A lysine on a strand of the target, a PilZ domain-containing protein from Uliginosibacterium, offered a positive charge beside a patch of valine and alanine side chains. The starting nanobody met it with an aspartate from CDR1, while CDR2 and CDR3 laid aromatic rings across the surrounding surface. All structures and binding outcomes here were computed, and none was measured.

Target sequence: MLVQLMEVGDIPKDTGGAEKRSSARKRVHWRMLILLNAGEKKPGYVVDVSEGGMQLQSIHSFPTGSVLDVAVFVPDARKAGSYLPTRFQCKVAYQVLKGSEVVLGVAFVGAEDEALQRLRAAMNMS

Starting nanobody: EVQLQASGGGLVQAGGSLRLSCAASGSTDADLVMAWYRQSPGKERELVAKSFQTYKEYADSVKGRFTISNDAAKNTVDLQMNSLKPEDTAVYYCNAKVIRTRGYSFTFGHVWGQGTQVTVSS

Predicted structure:
Amino acid sequence: MLVQLMEVGDIPKDTGGAEKRSSARKRVHWRMLILLNAGEKKPGYVVDVSEGGMQLQSIHSFPTGSVLDVAVFVPDARKAGSYLPTRFQCKVAYQVLKGSEVVLGVAFVGAEDEALQRLRAAMNMS
Amino acid sequence: EVQLQASGGGLVQAGGSLRLSCAASGSTDADLVMAWYRQSPGKERELVAKSFQTYKEYADSVKGRFTISNDAAKNTVDLQMNSLKPEDTAVYYCNAKVIRTRGYSFTFGHVWGQGTQVTVSS
């Protein structure tokens, strides 16, 4: 469960740095691959997404604190039915067993500007 | 509450070097993705460099000239700026993405430090 409220505004003049959040979570069902060494890949799904992180569903577990390289097939907002492979660096914040699968709560610790733009566009669909 | 303090700006001749430093306080039990952004007059803020553990990311315009480094024990991030050009003149801002984990949940937010002026003269 994620409890988030944040806002990223203009850079304030003379601010002490208060935390803010401006995005909401969206339930999704997007394919993803966890990319490992030597070309090994572990498939699964993104089941929840926000600007700061996501929940992954997979049969493979990863320790909390791990940093994962994740390729998400993000829906292309410009072309229905199409997906854009999009890379994110993700820290595993928690994991929970759910039947024979694991739900990984992950926070983004790295992503290119284009990846974030694709994510935002896909989150605004429908 | 996390607070950031940036330092190390100043005036330098083209081709020179500066080192910016950013210290985080109030970050107990949080993971920080530390970053430097810059903003020139009349332009939008842009990412310069980002660091989390061994992960590092640089804007194309600074690759090979700037190096970001972090010290997790001190909760600091430094930006070593070499081969400075007049185009690097900007107000530089430290940023942290603050990740806090509790049980089976996490929260995140962004915190900004005050800007520090970097001026590169020809």
């Amino acid at each position: 469960m994620l409890v988030q409220l944040m806002e990223v505004g203009d850079i304030p003049k003379d601010t002490g740095g208060a935390e803010k959040r401006s995005s909401a979570r969206k339930r999704v069902h997007w394919r993803m691959l966890i990319l490992l060494n030597a070309g090994e890949k572990k498939p699964g799904y993104v089941v929840d997404v926000s600007e700061g992180g996501m929940q992954l569903q997979s049969i493979h577990s990863f320790p909390t604190g791990s940093v994962l390289d994740v390729a998400v097939f993000v829906p292309d907002a410009r072309k229905a039915g199409s997906y854009l492979p999009t890379r994110f660096q993700c820290k595993v914040a928690y994991q929970v067993l759910k039947g024979s699968e694991v739900v990984l709560g992950v926070a983004f610790v790295g992503a290119e500007d284009e990846a974030l733009q694709r994510l935002r566009a896909a989150m605004n669909m429908s | 509450e996390v607070q950031l303090q940036a330092s190390g700006g100043g005036l330098v001749q083209a081709g020179g070097s500066l080192r910016l430093s950013c210290a985080a306080s109030g970050s107990t039990d949080a993971d920080l993705v530390m970053a430097w952004y810059r903003q020139s007059p009349g332009k939008e803020r842009e990412l310069v460099a980002k660091s989390f553990q061994t992960y590092k990311e640089y804007a194309d315009s600074v690759k090979g000239r700037f190096t970001i480094s972090n010290d997790a024990a001190k909760n600091t991030v430094d930006l070593q700026m070499n081969s400075l050009k007049p185009e690097d003149t900007a107000v530089y801002y430290c940023n942290a993405k603050v990740i806090r984990t509790r049980g089976y949940s996490f929260t995140f937010g962004h915190v900004w430090g005050q800007g520090t002026q970097v001026t590169v003269s020809s």

Residues are numbered sequentially along each chain, rather than by an antibody scheme, and every mutation was in the binder.

## Candidate 1: Q53F/V111E

Binder Gln53 in CDR2 grazed target Val67, and binder Val111 in CDR3 grazed target Gly17. The predicted interaction of Q53F/V111E lost much strength against the starting design. No reliable binding geometry emerged, and the faint original contacts did not explain so large a loss.

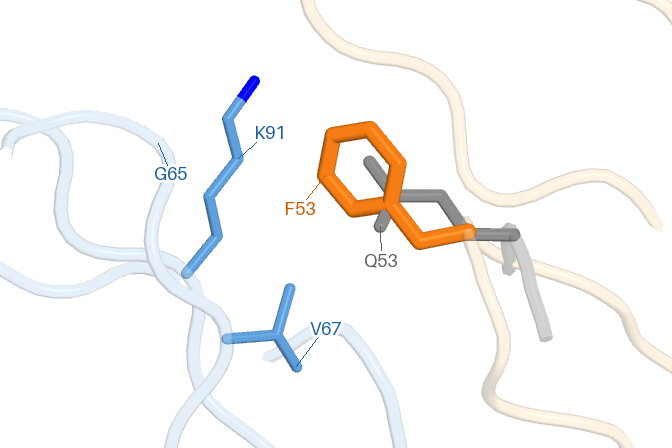
Q53F is shown near target Gly65, Val67 and Lys91, with the old side chain gray, the new one orange and target residues blue. Throughout, dashed lines are the polar contacts of just the one model drawn; the text counts only contacts that most of the models share.

## Candidate 2: V33I/K97L

Binder Val33 in CDR1 rested against target Val109, while binder Lys97 in CDR3 hydrogen-bonded to the backbone of target Phe108. With V33I/K97L, recognition was expected to deteriorate sharply from the starting level. A leucine side chain cannot donate that bond, and isoleucine may have crowded its neighbor, so either mutation could have been responsible.

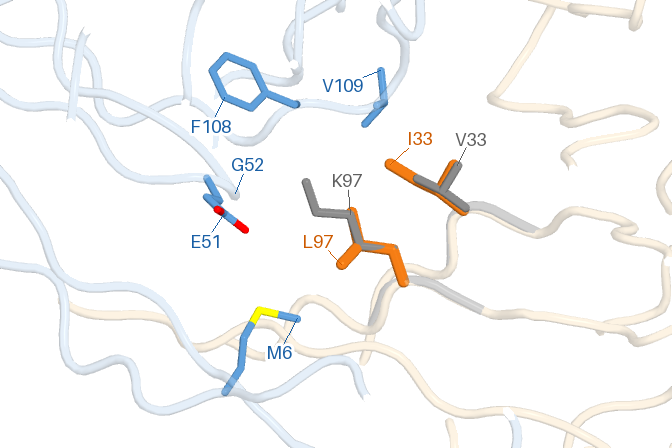
V33I/K97L is laid onto the earlier pose, beside target Glu51, Phe108 and Val109.

## Candidate 3: F52I/F108W

Binder Phe52 in CDR2 covered target Val67 and Val109, and binder Phe108 in CDR3 lay against target Glu51 and Gly52. After F52I/F108W, the starting design remained by far the better predicted binder. The variant could not be placed with confidence. Isoleucine perhaps covered the valines less well, or tryptophan was too bulky for the target loop.

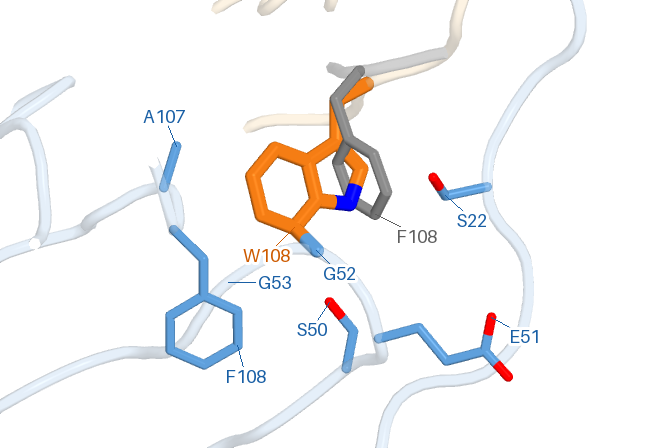
F108W is shown with target Ser50, Glu51, Gly52 and Gly53.

## Candidate 4: F52W/F106Y

F52W/F106Y enlarged the ring over the two target valines and added a hydroxyl to binder Phe106, a CDR3 residue seated on target Ala93, Val106 and Ala107. The pair was predicted to disfavor complex formation strongly relative to the start. No dependable pose resulted, possibly because one or both sites lacked room for a larger side chain.

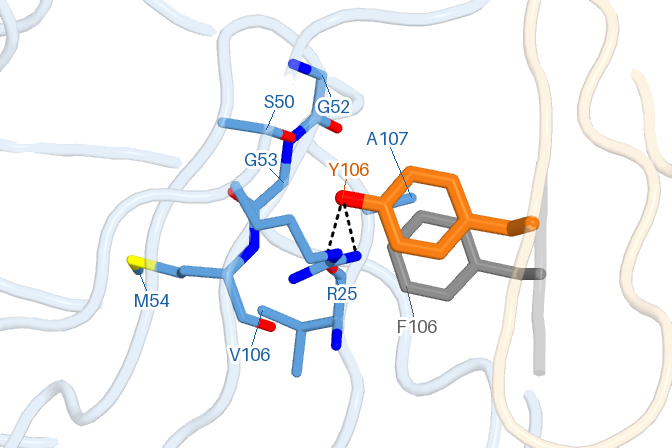
F106Y is shown among target Met54, Val106 and Ala107.

## Candidate 5: F52W/F108L

Tryptophan again replaced binder Phe52 over the valines, while leucine replaced binder Phe108 beside target Glu51 and Gly52. With F52W/F108L in place, the modelled binder fell far short of the starting design, and its position was uncertain. Leucine may have lacked the flat face that suits a glycine-containing loop, although the tryptophan alone could have caused the loss.

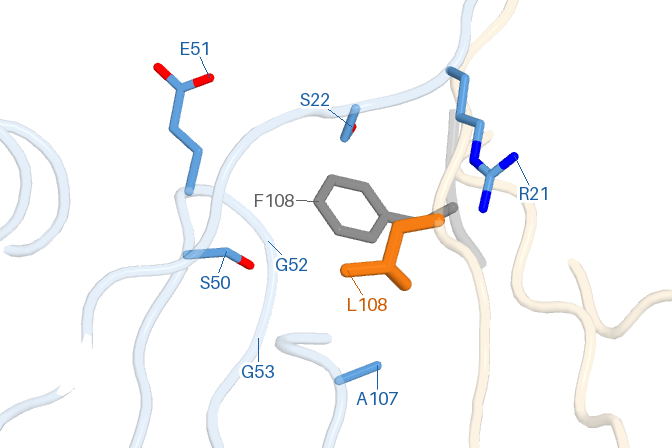
F108L is shown beside target Glu51, Gly52 and Ala107.

## Candidate 6: Y55N/R100K

Binder Tyr55 in CDR2 leaned on target Gln89 and Gly110, whereas binder Arg100 in CDR3 had no lasting target contact. The computed interaction of Y55N/R100K was much weaker than that of the start. No clear pose remained. Loss of the broad tyrosine ring seemed the likelier cause, since the other exchange preserved charge away from the contacts.

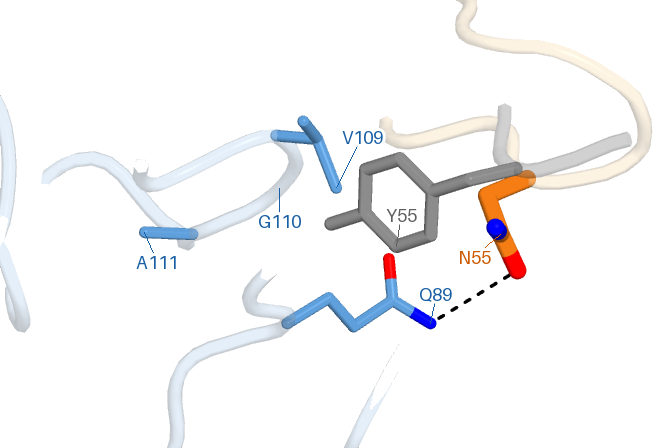
Y55N is shown with target Gln89, Val109 and Gly110.

## Candidate 7: K97V/H110Y

K97V/H110Y replaced the binder lysine that bonded to the target backbone, together with CDR3 His110, which brushed target Met6, Ala18 and Glu19. Predicted recognition deteriorated greatly compared with the start. New contacts could not be assigned, but valine, like leucine before it, had no side-chain donor to preserve the hydrogen bond, which may have contributed.

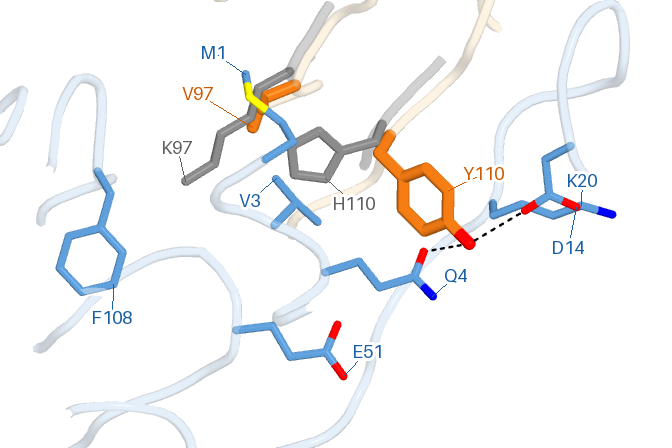
K97V/H110Y is shown with target Asp14, Lys20, Glu51 and Phe108.

## Candidate 8: D31N/E57F

Binder Asp31 in CDR1 formed a salt bridge with target Lys91, and binder Glu57 in CDR2 skimmed target Gly110, Ala111 and Glu112. Against D31N/E57F, the starting design was computed to be much the better binder. The variant found no convincing placement. Asparagine kept the shape of aspartate without its charge, suggesting a role for the salt bridge, though E57F was not tested separately.

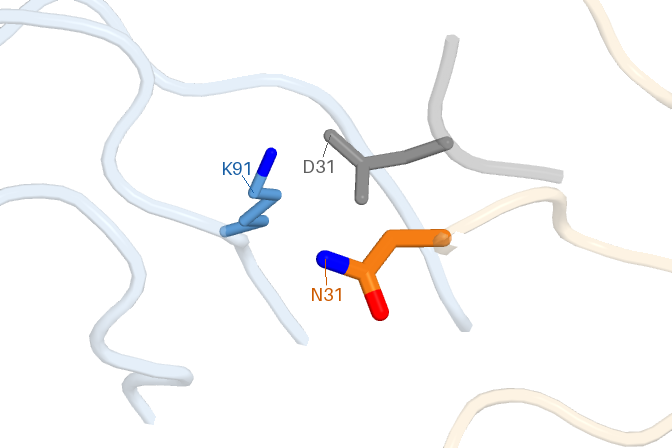
D31N is laid onto the earlier pose, next to target Lys91.

## Candidate 9: F52Y/S105N

F52Y/S105N added a hydroxyl to the ring over the target valines and replaced CDR3 Ser105, which lightly touched target Leu2 and Tyr94. The pair was predicted to disfavor complex formation relative to the start. In a shifted pose, binder Tyr52 kept both valines and reached target Lys91, while binder Asn105 grazed target Arg25 and Tyr94. These contacts did not account for the decline.

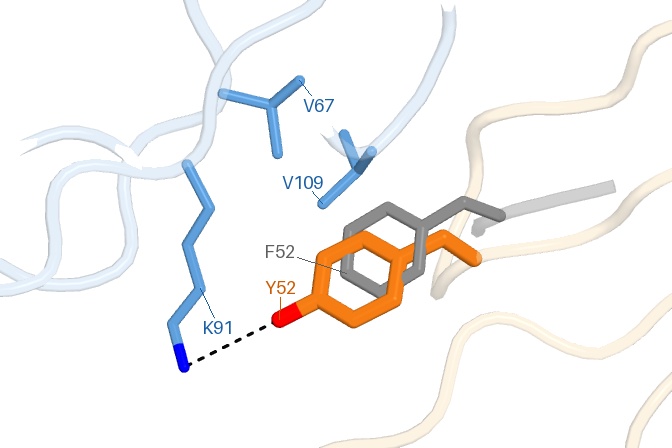
F52Y is shown against target Val67, Lys91 and Val109.

## Candidate 10: D31F/Y55R

This candidate replaced binder Asp31, the partner of target Lys91, and binder Tyr55, which lay on target Gln89 and Gly110. With D31F/Y55R in place, the modelled binder greatly underperformed the start and had no trustworthy pose. Removing a negative charge and adding a positive one plausibly suited the neighborhood of the target lysine poorly.

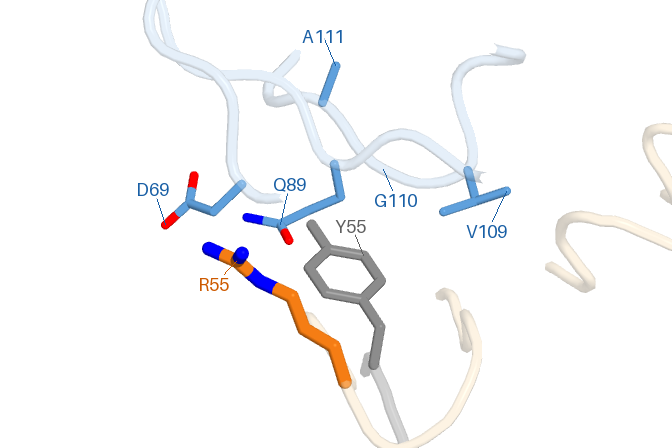
Y55R is laid onto the earlier pose, near target Asp69, Gln89 and Gly110.

## Candidate 11: K97R/F108W

K97R/F108W enlarged both the binder's hydrogen-bond donor to the target backbone and its ring beside target Glu51 and Gly52. The predicted interaction lost strength against the starting design, and the geometry was unresolved. Charge and aromaticity were preserved, so size or shape may have mattered at one or both positions.

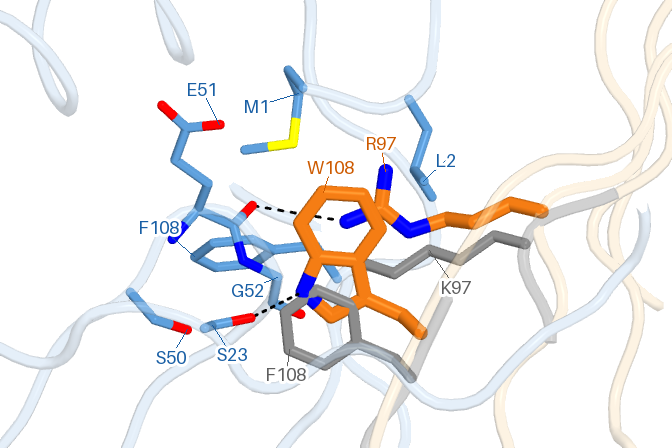
K97R/F108W is shown with target Glu51, Gly52 and Phe108.

## Candidate 12: G103Q/S105P

In binder CDR3, Gly103 made only glancing contact with target Tyr94, as Ser105 did with target Leu2 and Tyr94. With G103Q/S105P, recognition was expected to improve greatly over the start, and both mutations were carried forward in the best design so far.

The pose shifted, bringing binder Pro105 against target Arg25, while binder Gln103 held no steady contact. Between them, binder Tyr104 left target Val96, settled against target Arg25 and hydrogen-bonded to both the side chain and backbone of target Asp48. Binder Ile99 lost its contact with target Ala107. Removing a glycine and introducing a proline both restrict a backbone, so together they may have held the tyrosine in a more useful position.

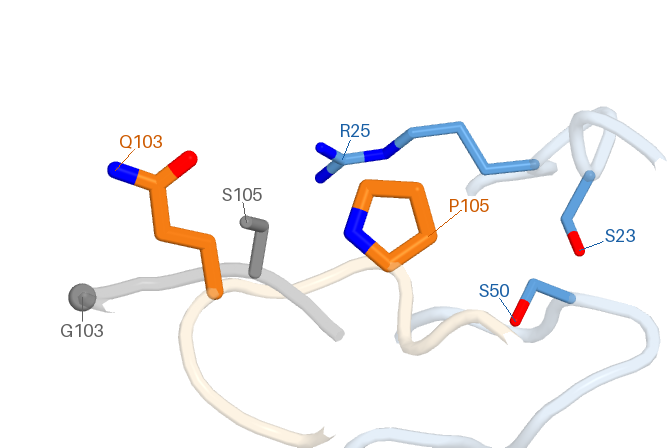
G103Q/S105P is shown near target Ser23, Arg25 and Ser50, with the old binder laid onto the new pose.

## Candidate 13: F52L/F108D

Binder Phe52 now touched target Lys91 as well as Val67 and Val109, and binder Phe108 still lay on target Glu51 and Gly52. After F52L/F108D, the best design so far remained much the stronger predicted binder. No credible pose was found. Two rings had been lost, and the aspartate may also have been repelled by target Glu51.

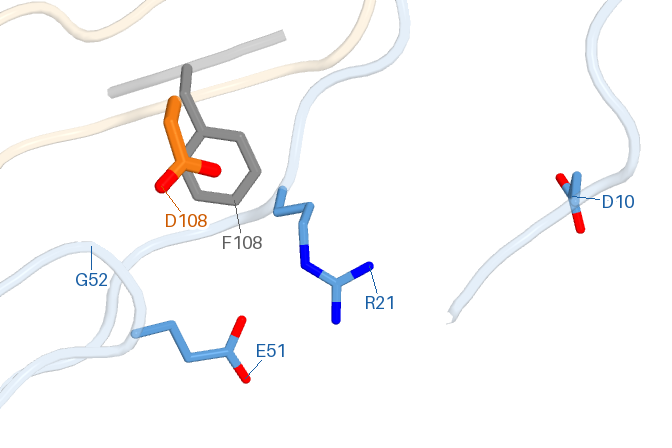
F108D is shown with target Arg21, Glu51 and Gly52.

## Candidate 14: N95R/F106N

Binder Asn95 in CDR3 had no stable target contact, whereas binder Phe106 nestled among target Ala93, Tyr94, Gly105, Val106 and Ala107. N95R/F106N was predicted to disfavor complex formation strongly against the best design so far. Its contacts were uncertain. A small amide probably suited this largely nonpolar patch poorly, although arginine could also have disturbed the base of the loop.

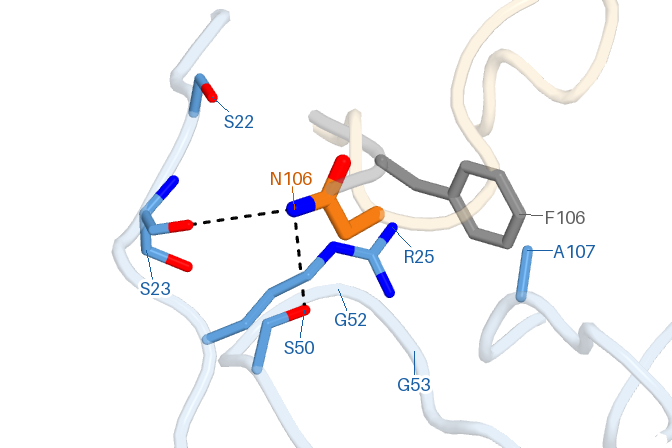
F106N is shown near target Arg25, Ser50 and Ala107.

## Candidate 15: T107K/G109N

Neither Thr107 nor Gly109 of binder CDR3 consistently touched the target. With T107K/G109N in place, the modelled binder appeared to outbind the best design so far, and both mutations were kept. The pose shifted again. Binder Lys107 lay against target Glu19, while binder Asn109 contacted target Gly17 and Ala18 and hydrogen-bonded to the Gly17 backbone. The gain likely came from engaging this target loop, perhaps helped by the opposite charges of lysine and glutamate.

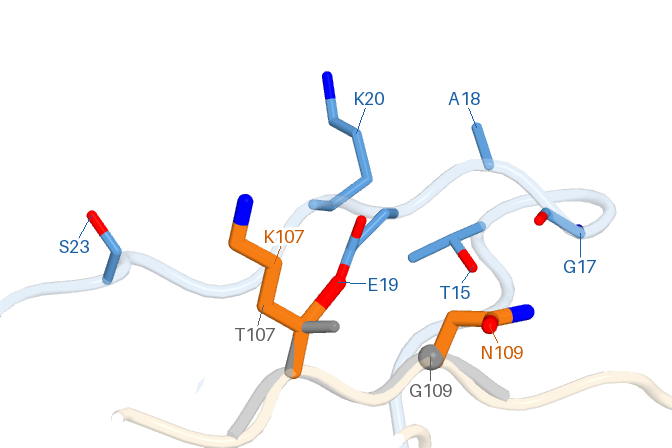
T107K/G109N is shown beside target Gly17, Ala18 and Glu19.

## What the target wanted from a binder

The best design overall carried G103Q/S105P/T107K/G109N. It had a confidently modelled interface and was predicted to bind far better than the start.

Final nanobody: EVQLQASGGGLVQAGGSLRLSCAASGSTDADLVMAWYRQSPGKERELVAKSFQTYKEYADSVKGRFTISNDAAKNTVDLQMNSLKPEDTAVYYCNAKVIRTRQYPFKFNHVWGQGTQVTVSS

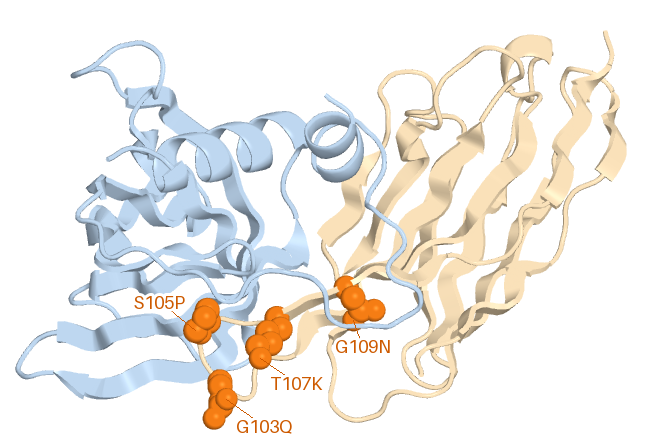
The final complex is shown with the target pale blue, the binder pale orange and the side chains that differ from the start as orange spheres.

The predictions favored keeping phenylalanine at binder position 52 over target Val67 and Val109, at binder position 106 on the patch around target Ala93 and Ala107, and at binder position 108 against target Glu51 and Gly52. They also favored binder Tyr55 on target Gln89 and Gly110, binder Asp31 opposite target Lys91, and binder Lys97 as a donor to the target backbone. Every candidate that altered one of these fared worse, even with conservative substitutions, although the paired mutations left individual contributions unresolved. Resizing those rings, making them more polar or removing those charges therefore appeared best avoided.

The predicted gains came from CDR3 positions that had made little contact. The models favored Gln103 and Pro105 flanking binder Tyr104, which hydrogen-bonded to target Asp48 and the Val49 backbone in the final complex. They also favored a long, positive side chain at binder position 107 and a small amide at 109, both reaching the target loop from Gly17 to Glu19.